The target was a Dabb family protein from Mycolicibacterium.

Target sequence: MPVAHVVTFTFKSNTPPESIAELSAALDELASETAALSYRHGADLNIRPGNADYSVTAVFEDEAAFNTYISSERHVQILHGLIEPLGENRSAVQFATTPYSFGHRIAYGPARPRALLD

Starting nanobody (VHH) sequence, numbered sequentially along the chain: QVQLVESGGGLVQAGGSLRLSCAASGRTSLIITMGWFRQAPGKEREFVAAIYTISGSTYYADSVKGRFTISRDNAKNTVYLQMNSLKPEDTAVYYCAAALEGLRYSTSENYDYWGQGTQVTVSS

Predicted starting complex, target first:
């Protein structure tokens, strides 16, 4: 069962830009070392007020793959050396995803566009 | 938990070169930043150079840019400071330092572990 992993966090006030840049570069290295089905991260675009500052979103093939990632030496180094010192708040969730996550996205009646049936 | 040992200091003529080494041992896996600081007699300790262990990004004090190069070897437990075009004002005790947190790489208070220092003397 694939596992989705989503983390958002905000930076402490007066966080140096170069520390944020190092976090981004470090997460690029972690992504390249990780056997995730997908791994993405980035700064908030400031499209809406009240958002967090940064996010990591990834999908692992199963819970065992997620556990290998979360306990990996590189992840632990980044967590304790960058995420925790730079971060003010952090929220995280892991949830099960299936090949048919859109299964309830069935036809909404005869006139629905086919694109909504995927 | 982490021990740092510097080597490579000594006496050198102005315009010369030295290479300092810093070997880290112990629980080194959480080190995020390594750096070099120096202290001349009667002066405060000042930042020289730093390297982030994950990205390899390097930063230098303005007074040493273009002359000094910080690097790490493939083992990632040893950092070097290659010092070229040395000047008498580079005379100081050079300290290796390591930090568990990647905030403010140029601030000595950010660093958790320190070596004992190695003397560099640049004669006219």
């Amino acid at each position: 069962m694939p596992v989705a992993h989503v983390v958002t966090f905000t930076f402490k006030s007066n966080t140096p830009p170069e520390s944020i840049a190092e976090l981004s570069a470090a997460l690029d290295e972690l992504a390249s070392e990780t056997a995730a089905l997908s791994y993405r991260h980035g700064a908030d675009l400031n499209i809406r007020p009240g958002n967090a500052d940064y996010s990591v979103t990834a999908v692992f093939e199963d819970e065992a793959a997620f556990n290998t990632y979360i306990s990996s030496e590189r992840h632990v180094q980044i967590l304790h050396g960058l995420i925790e010192p730079l971060g003010e708040n952090r929220s995280a969730v892991q949830f099960a995803t299936t090949p048919y996550s859109f299964g309830h996205r069935i036809a909404y009646g005869p006139a629905r566009p086919r694109a909504l049936l995927d | 938990q982490v021990q740092l040992v510097e080597s490579g200091g000594g006496l050198v003529q102005a315009g010369g070169s030295l290479r300092l080494s810093c070997a880290a041992s112990g629980r080194t896996s959480l080190i995020i930043t390594m750096g070099w600081f120096r202290q001349a007699p009667g002066k405060e300790r000042e930042f020289v150079a730093a390297i982030y262990t994950i990205s390899g990004s390097t930063y230098y004090a303005d007074s040493v840019k273009g002359r000094f190069t910080i690097s790490r070897d493939n083992a990632k437990n040893t950092v070097y400071l290659q010092m070229n075009s040395l000047k008498p004002e580079d005379t100081a005790v050079y300290y290796c330092a390591a930090a568990l947190e990647g905030l403010r790489y140029s601030t000595s208070e950010n660093y958790d572990y320190w070596g004992q220092g190695t003397q560099v003397t640049v004669s006219s």

All structures and binding effects described here came from computation rather than experiment.

The first candidate made two substitutions in the binder's CDR1, L to F at position 30 and I to P at position 31. It scored far below the starting design, which remained the running best. L30 had rested against the target's V76 and Q77, and the backbone of I31 had formed a hydrogen bond to Q77. The candidate could not be placed reliably on the target. Proline lacks an amide hydrogen and restricts the backbone, so it may have disrupted that bond, although the bulkier F30 could also have contributed.

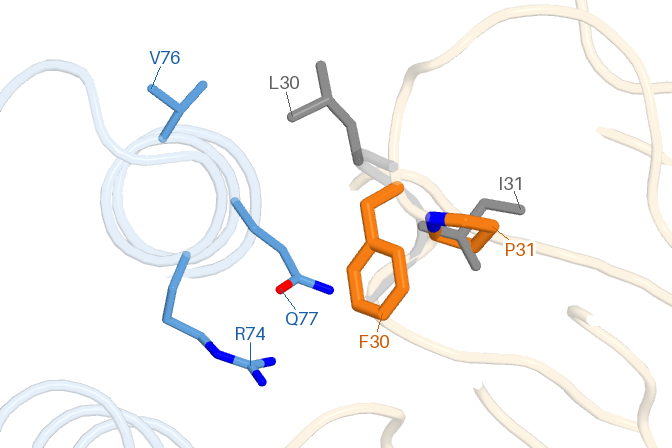
L to F at position 30 and I to P at position 31, laid onto the earlier pose near the target's R74, V76 and Q77, with old side chains in gray, new ones in orange and target residues in blue. In every panel, a dashed line is a polar contact in that particular model; the text follows the consensus of the predictions, so the two can differ.

The next candidate combined S to K at position 55, in CDR2, with Y to N at position 105, in CDR3. The result was a large predicted loss. S55 had hydrogen-bonded to the target's E22 through both backbone and side chain, while Y105 had lain against the target's E18. No dependable binding geometry emerged. Although lysine complements glutamate in charge, it is probably too long to reproduce the close bond of a serine, and asparagine offers much less surface than tyrosine.

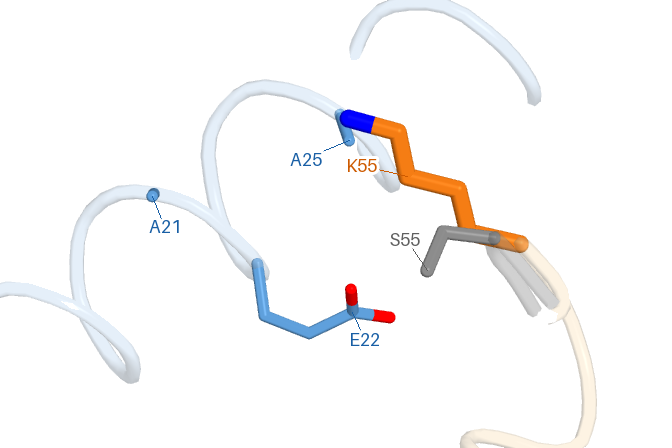
S to K at position 55, superimposed on the earlier pose beside the target's A21, E22 and A25.

Y to F at position 52, Y to G at position 59 and G to N at position 102 were tried together. Predicted binding was sharply reduced. On the target, Y52 had contacted E22, Y59 had grazed E18, and G102 had made backbone hydrogen bonds to S19 and to the backbone of G81. The new pose was too uncertain to interpret. So close an approach by the main chain may leave little room for a side chain at 102, but the three substitutions could not be judged separately.

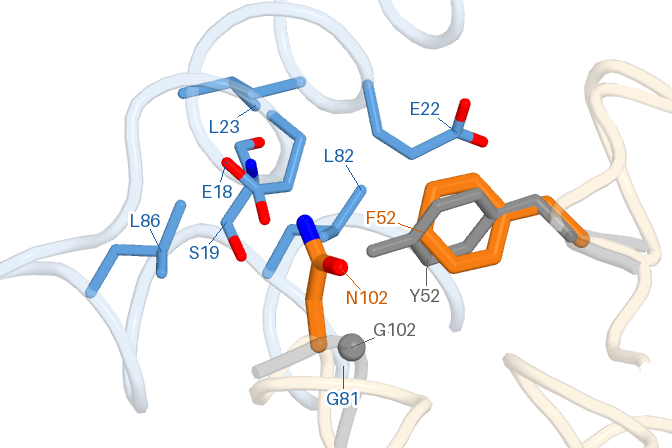
G to N at position 102 and Y to F at position 52, laid onto the earlier pose among the target's E18, S19, E22, G81 and L82.

Another candidate carried G to Q at position 102 and Y to H at position 105. This pair was predicted to be strongly deleterious. The binder again lacked a credible pose once the glycine bridging the target's S19 and G81 was replaced. Crowding was a plausible cause, though the smaller ring of histidine might also have covered the target's E18 less well.

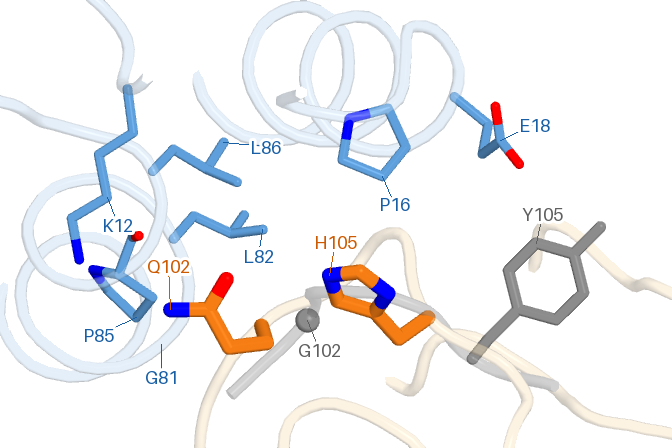
G to Q at position 102 and Y to H at position 105, overlaid on the earlier pose near the target's P16, E18, G81 and L82.

A further candidate introduced T to V at position 53, E to K at position 101 and N to D at position 110. It scored above the starting design and became the running best. V53 only brushed the target's Q77, K101 lay against the target's P85, and D110 stayed clear of the interface, all much as before. The binder's L103 gained a backbone hydrogen bond to the target's S19, while its S55 lost the backbone bond to the target's E22. Replacing glutamate with lysine may have suited a site rich in acidic residues, but no new salt bridge appeared and no substitution was isolated.

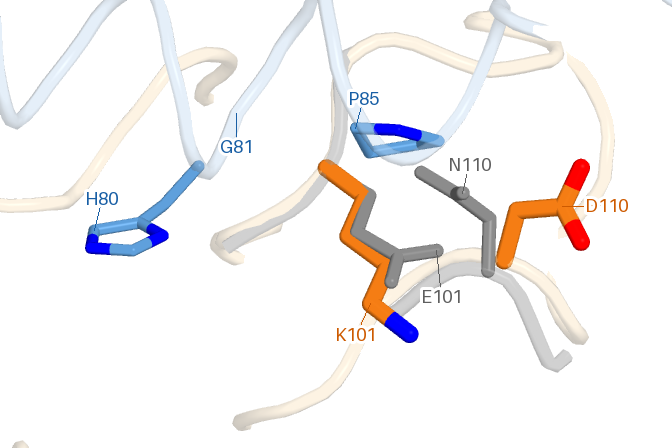
E to K at position 101 and N to D at position 110, shown with the target's H80, G81 and P85.

On this new background, Y to F at position 52 was paired with L to G at position 100. The combination was predicted to be severely damaging. F52 still met the target's E22, and G100 kept a marginal contact with the target's G81, where leucine had also grazed H80. The binder's S57 and Y59 gained hydrogen bonds to E22, but its G102 and L103 lost their backbone bonds to the target's S19, and its I32 left the target's L82. A flexible glycine may have loosened CDR3, although the missing tyrosine hydroxyl could also have mattered.

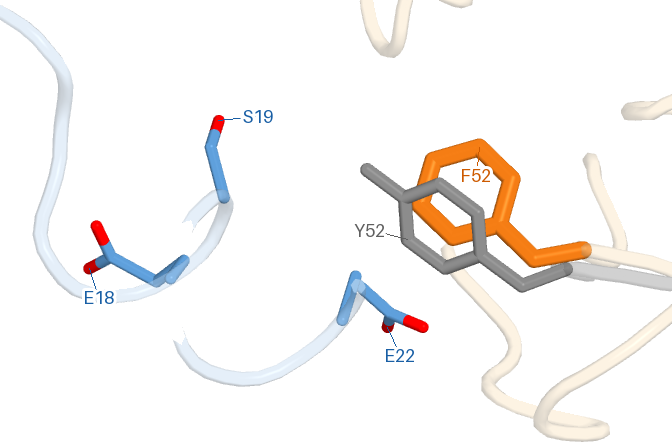
Y to F at position 52, beside the target's E18, S19 and E22.

The substitutions I to Y at position 31, I to Q at position 54 and K to V at position 101 came next. Together they scored far below the running best. I31 had supplied a backbone bond to the target's Q77, and K101 had touched the target's P85. I54 had filled a patch spanning two target helices, formed by A26, E29, R74, Q77 and I78. The model found no trustworthy placement for the candidate. A flexible, polar glutamine may have been a poor filler for that patch, though it was only one of three possible causes.

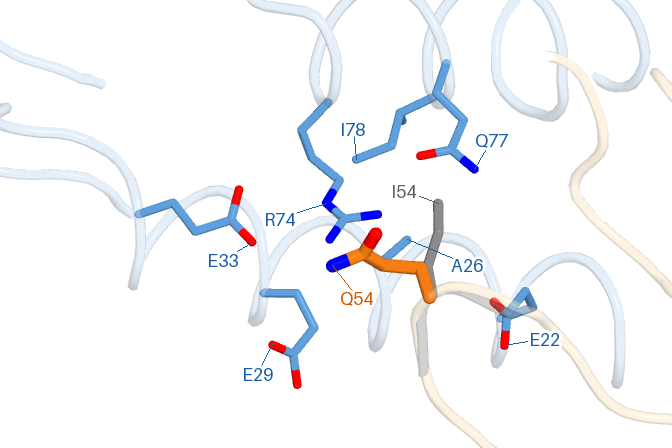
I to Q at position 54, set onto the earlier pose among the target's A26, E29, R74, Q77 and I78.

A single substitution, T to S at position 107, left predicted binding essentially unchanged and was not carried forward. Neither side chain at this CDR3 position made lasting contact with the target, so removing a methyl group apparently mattered little.

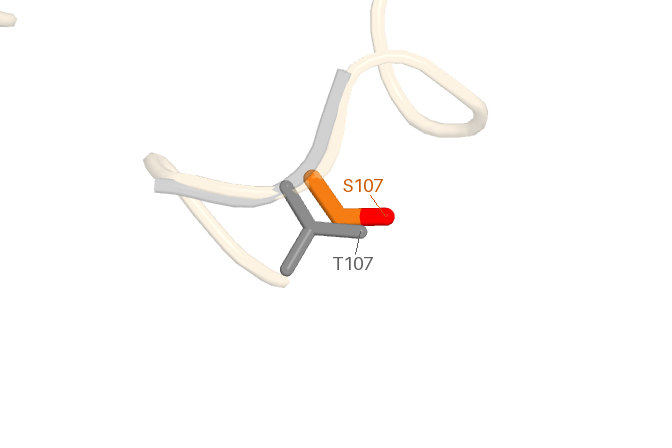
T to S at position 107, with no target residue near enough to be drawn.

Two CDR1 substitutions followed, I to V at position 31 and T to I at position 33. They gave a predicted gain, and this candidate became the running best. V31 kept the backbone bond to the target's Q77, and position 33 remained out of steady contact. The differences lay elsewhere: the binder's S57 and Y59 formed hydrogen bonds to the target's E22, and its L103 reached the target's L86, while its G102 lost the bond to the target's S19. The effect was probably indirect, perhaps through the way the loops were supported.

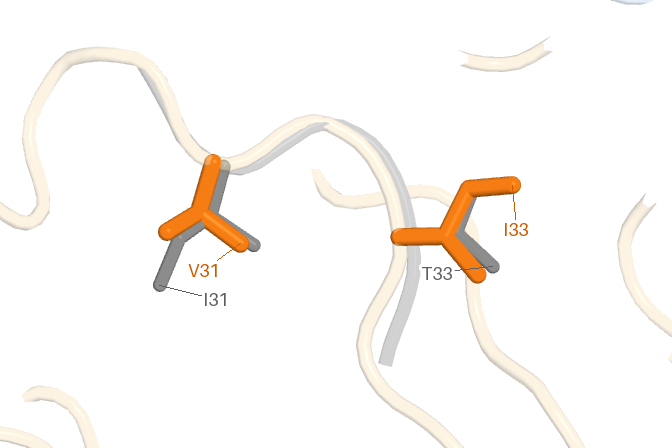
I to V at position 31 and T to I at position 33, with no target residue close enough to appear.

I to N at position 54 was then combined with L to Y at position 100. Predicted binding was greatly reduced. N54 hydrogen-bonded to the target's E22 and touched A25 and A26, but gave up isoleucine's contacts with E29, R74, Q77 and I78. Y100 merely skimmed the target's G81. The binder also lost the bonds from S57 and Y59 to E22, and the contact between its L103 and the target's L86. Asparagine appeared too short to span both helices, and its new polar bonds did not rescue the pair.

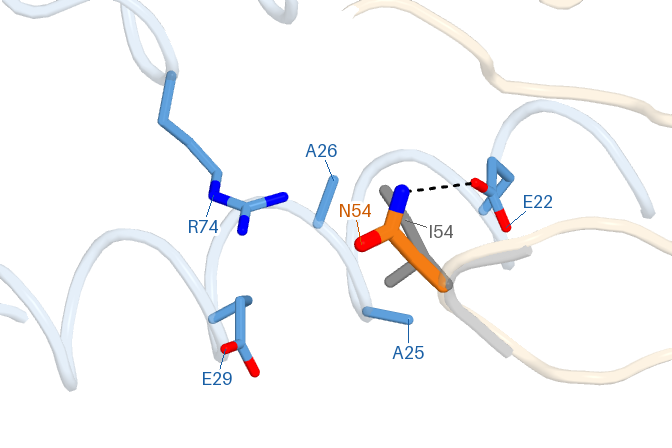
I to N at position 54, with the old binder laid onto the new pose near the target's E22, A25, A26, E29 and R74.

Another candidate contained I to D at position 54, G to I at position 102 and L to W at position 103. The set was predicted to be highly deleterious. Its position on the target could not be established. Aspartate would have brought a negative charge close to the target's E22 and E29. The two bulky CDR3 replacements might also have obstructed the backbone bonds from G102 to the target's G81 and from L103 to the target's S19.

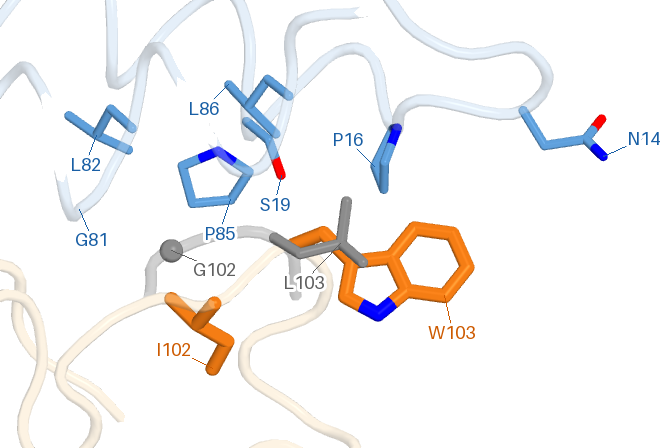
L to W at position 103 and G to I at position 102, superimposed on the earlier pose near the target's S19, G81, L82, P85 and L86.

I to Y at position 33, Y to L at position 52 and L to P at position 103 were introduced together. A large predicted loss resulted, with no convincing model of the complex. A proline at 103 could not donate a backbone hydrogen bond, which may have broken the link that leucine had made to the target's S19. The candidate also removed the aromatic ring lying against the target's E22 and added bulk at 33, where it could have disturbed the binder's own packing.

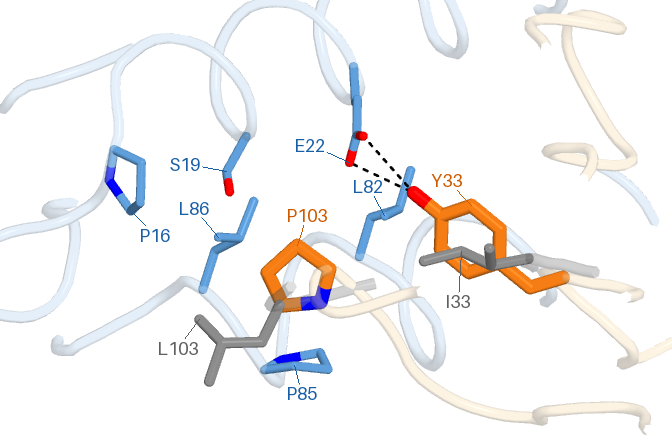
L to P at position 103 and I to Y at position 33, shown with the target's S19, E22, L82, P85 and L86.

V to F at position 53, made alone, scored below the running best. Valine had grazed the target's Q77, whereas phenylalanine grazed its E22. The binder's S29 gained a backbone bond to Q77, and its I54 and S55 gained backbone bonds to E22. However, I54 lost touch with the target's R74 and I78, and the binder's S57 lost its bond to E22. The ring seemed to shift CDR2 without adding a useful contact of its own.

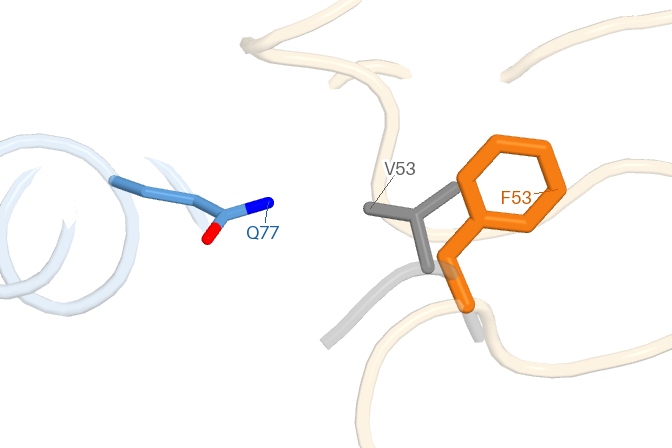
V to F at position 53, near the target's Q77.

The next candidate paired I to L at position 32 with L to T at position 103. These substitutions were predicted to be very damaging. L32 retained contact with the target's Q77, G81 and L82, while T103 kept the backbone bond to S19 and touched both P85 and L86. The binder's S29, I54 and S55 gained the same backbone bonds as in the previous candidate, but I54 withdrew from the target's R74, Q77 and I78. That withdrawal may have contributed, since the contacts at the substituted positions did not explain the loss.

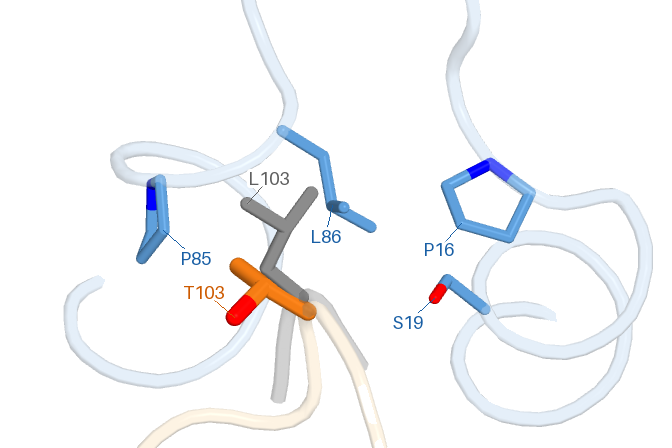
L to T at position 103, among the target's P16, S19, P85 and L86.

With S to A at position 29 and L to N at position 100, predicted binding was reduced. A29 still touched the target's E73 but lacked the hydroxyl that had hydrogen-bonded to it. N100, like leucine, only brushed the target's H80 and G81. The binder's L103 moved from the target's L86 to P85, and its I54 lost the target's I78. Every replacement of L100 had come in a poorer candidate, suggesting a role in supporting CDR3, though none was tested alone.

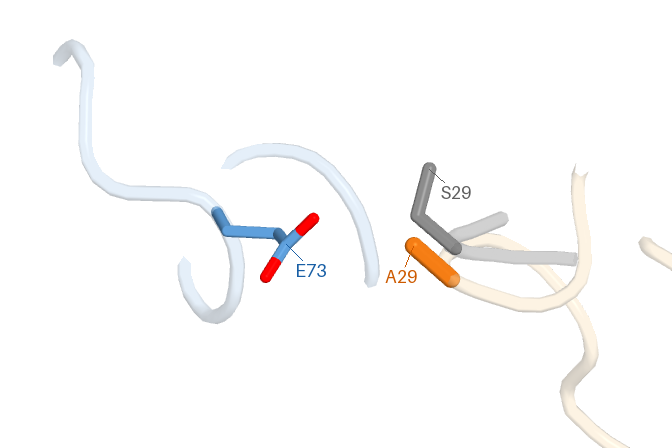
S to A at position 29, beside the target's E73.

S to M at position 29, V to I at position 31 and S to T at position 55 were together predicted to be neutral, and the running best was retained. M29 exchanged the hydrogen bond to the target's E73 for a backbone bond to Q77, while still touching E73. I31 kept its own backbone bond to Q77. T55 preserved the hydrogen bond to the target's E22 and added contact with A25 and A26, but the binder's I54 lost the target's I78. These small changes may have offset one another.

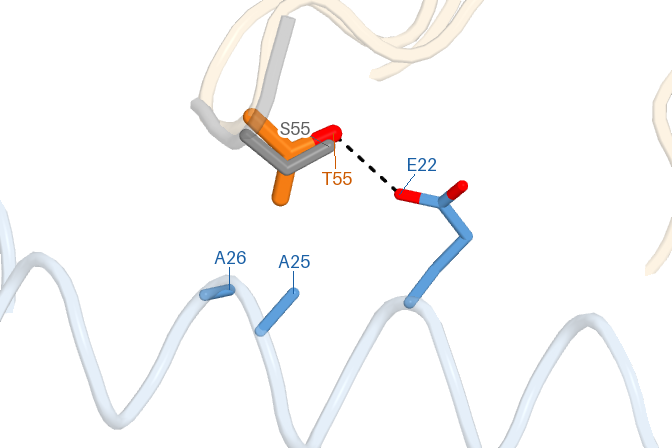
S to T at position 55, next to the target's E22, A25 and A26.

On its own, S to H at position 57 was predicted to be beneficial, and the candidate became the running best. Serine had offered only a hydrogen bond to the target's E22. Histidine kept that bond and also laid its ring against the glutamate. The added surface, obtained without sacrificing the polar interaction, was the likely source of the gain.

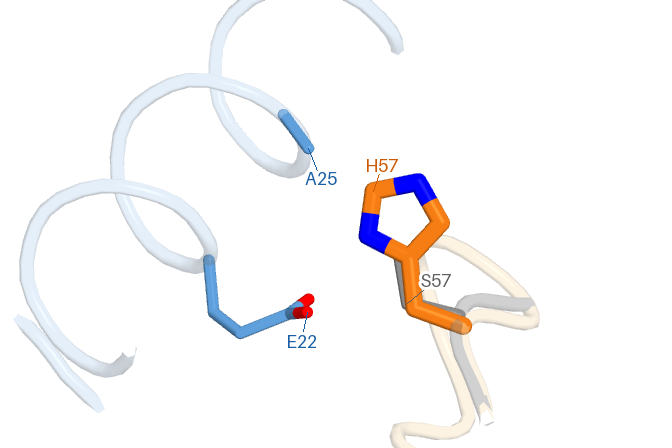
S to H at position 57, beside the target's E22 and A25.

S to Y at position 29, I to Y at position 54 and L to I at position 103 were then added. This candidate scored above the running best and replaced it. Y54 lay across the target's E22, A25, A26, E29, R74 and Q77, though it no longer reached I78. It hydrogen-bonded to R74 and Q77 and, through its backbone, to E22. Y29 traded contact with the target's E73 for a backbone bond to Q77, and I103 kept the bond to the target's S19 while moving from L86 to P85.

Elsewhere in the binder, the backbone bond from V31 to the target's Q77 gave way to one from L30, which left the target's V76. I32 reached the target's E22 and Y52 its E18, while H57 lost its hydrogen bond to E22. Tyrosine plausibly suited position 54 because it combined a broad ring with a polar tip, although its contribution was not isolated.

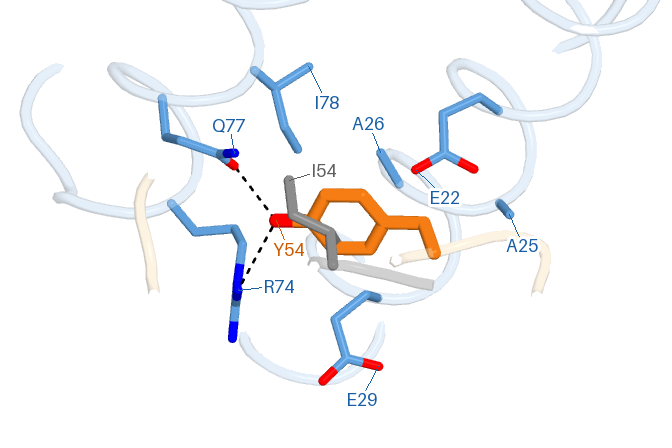
I to Y at position 54, among the target's E22, A25, A26, E29, R74, Q77 and I78.

That candidate was the best overall, with a confidently modelled interface and predicted binding far better than that of the starting design. It carried Y29, V31, I33, V53, Y54, H57, K101, I103 and D110.

Final sequence: QVQLVESGGGLVQAGGSLRLSCAASGRTYLVIIMGWFRQAPGKEREFVAAIYVYSGHTYYADSVKGRFTISRDNAKNTVYLQMNSLKPEDTAVYYCAAALKGIRYSTSEDYDYWGQGTQVTVSS

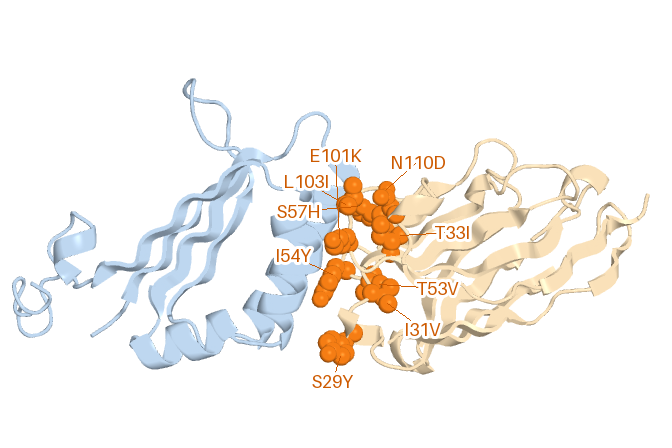
The whole final complex, with the target in pale blue, the binder in pale orange and the side chains that differ from the start as orange spheres.

Taken together, the predictions favored a binder that covered the target's helical surface while bringing its own backbone close enough to hydrogen-bond with S19, E22, Q77 and G81. In CDR2, position 54 called for a side chain with enough nonpolar surface to span from the target's A26 to its R74 and Q77, with tyrosine adding polar bonds as well. Around the target's E22, the favored binder residues were a small hydroxyl-bearing side chain at 55 and histidine at 57, with tyrosines retained at 52, 59 and 105 against the target's E18. In CDR3, the better designs kept glycine at 102, leucine or isoleucine at 103 near the target's P85 and L86, lysine at 101 and leucine at 100. CDR1 contributed backbone bonds to the target's Q77 and an isoleucine at 32 against the target's L82.

The clearest substitution to avoid was phenylalanine at binder position 53, which reduced predicted binding by itself. The predictions also disfavored candidates with any side chain at 102, proline at 31 or 103, lysine at 55, or asparagine, aspartate or glutamine at 54, although each of these warnings rested on substitutions made in combination.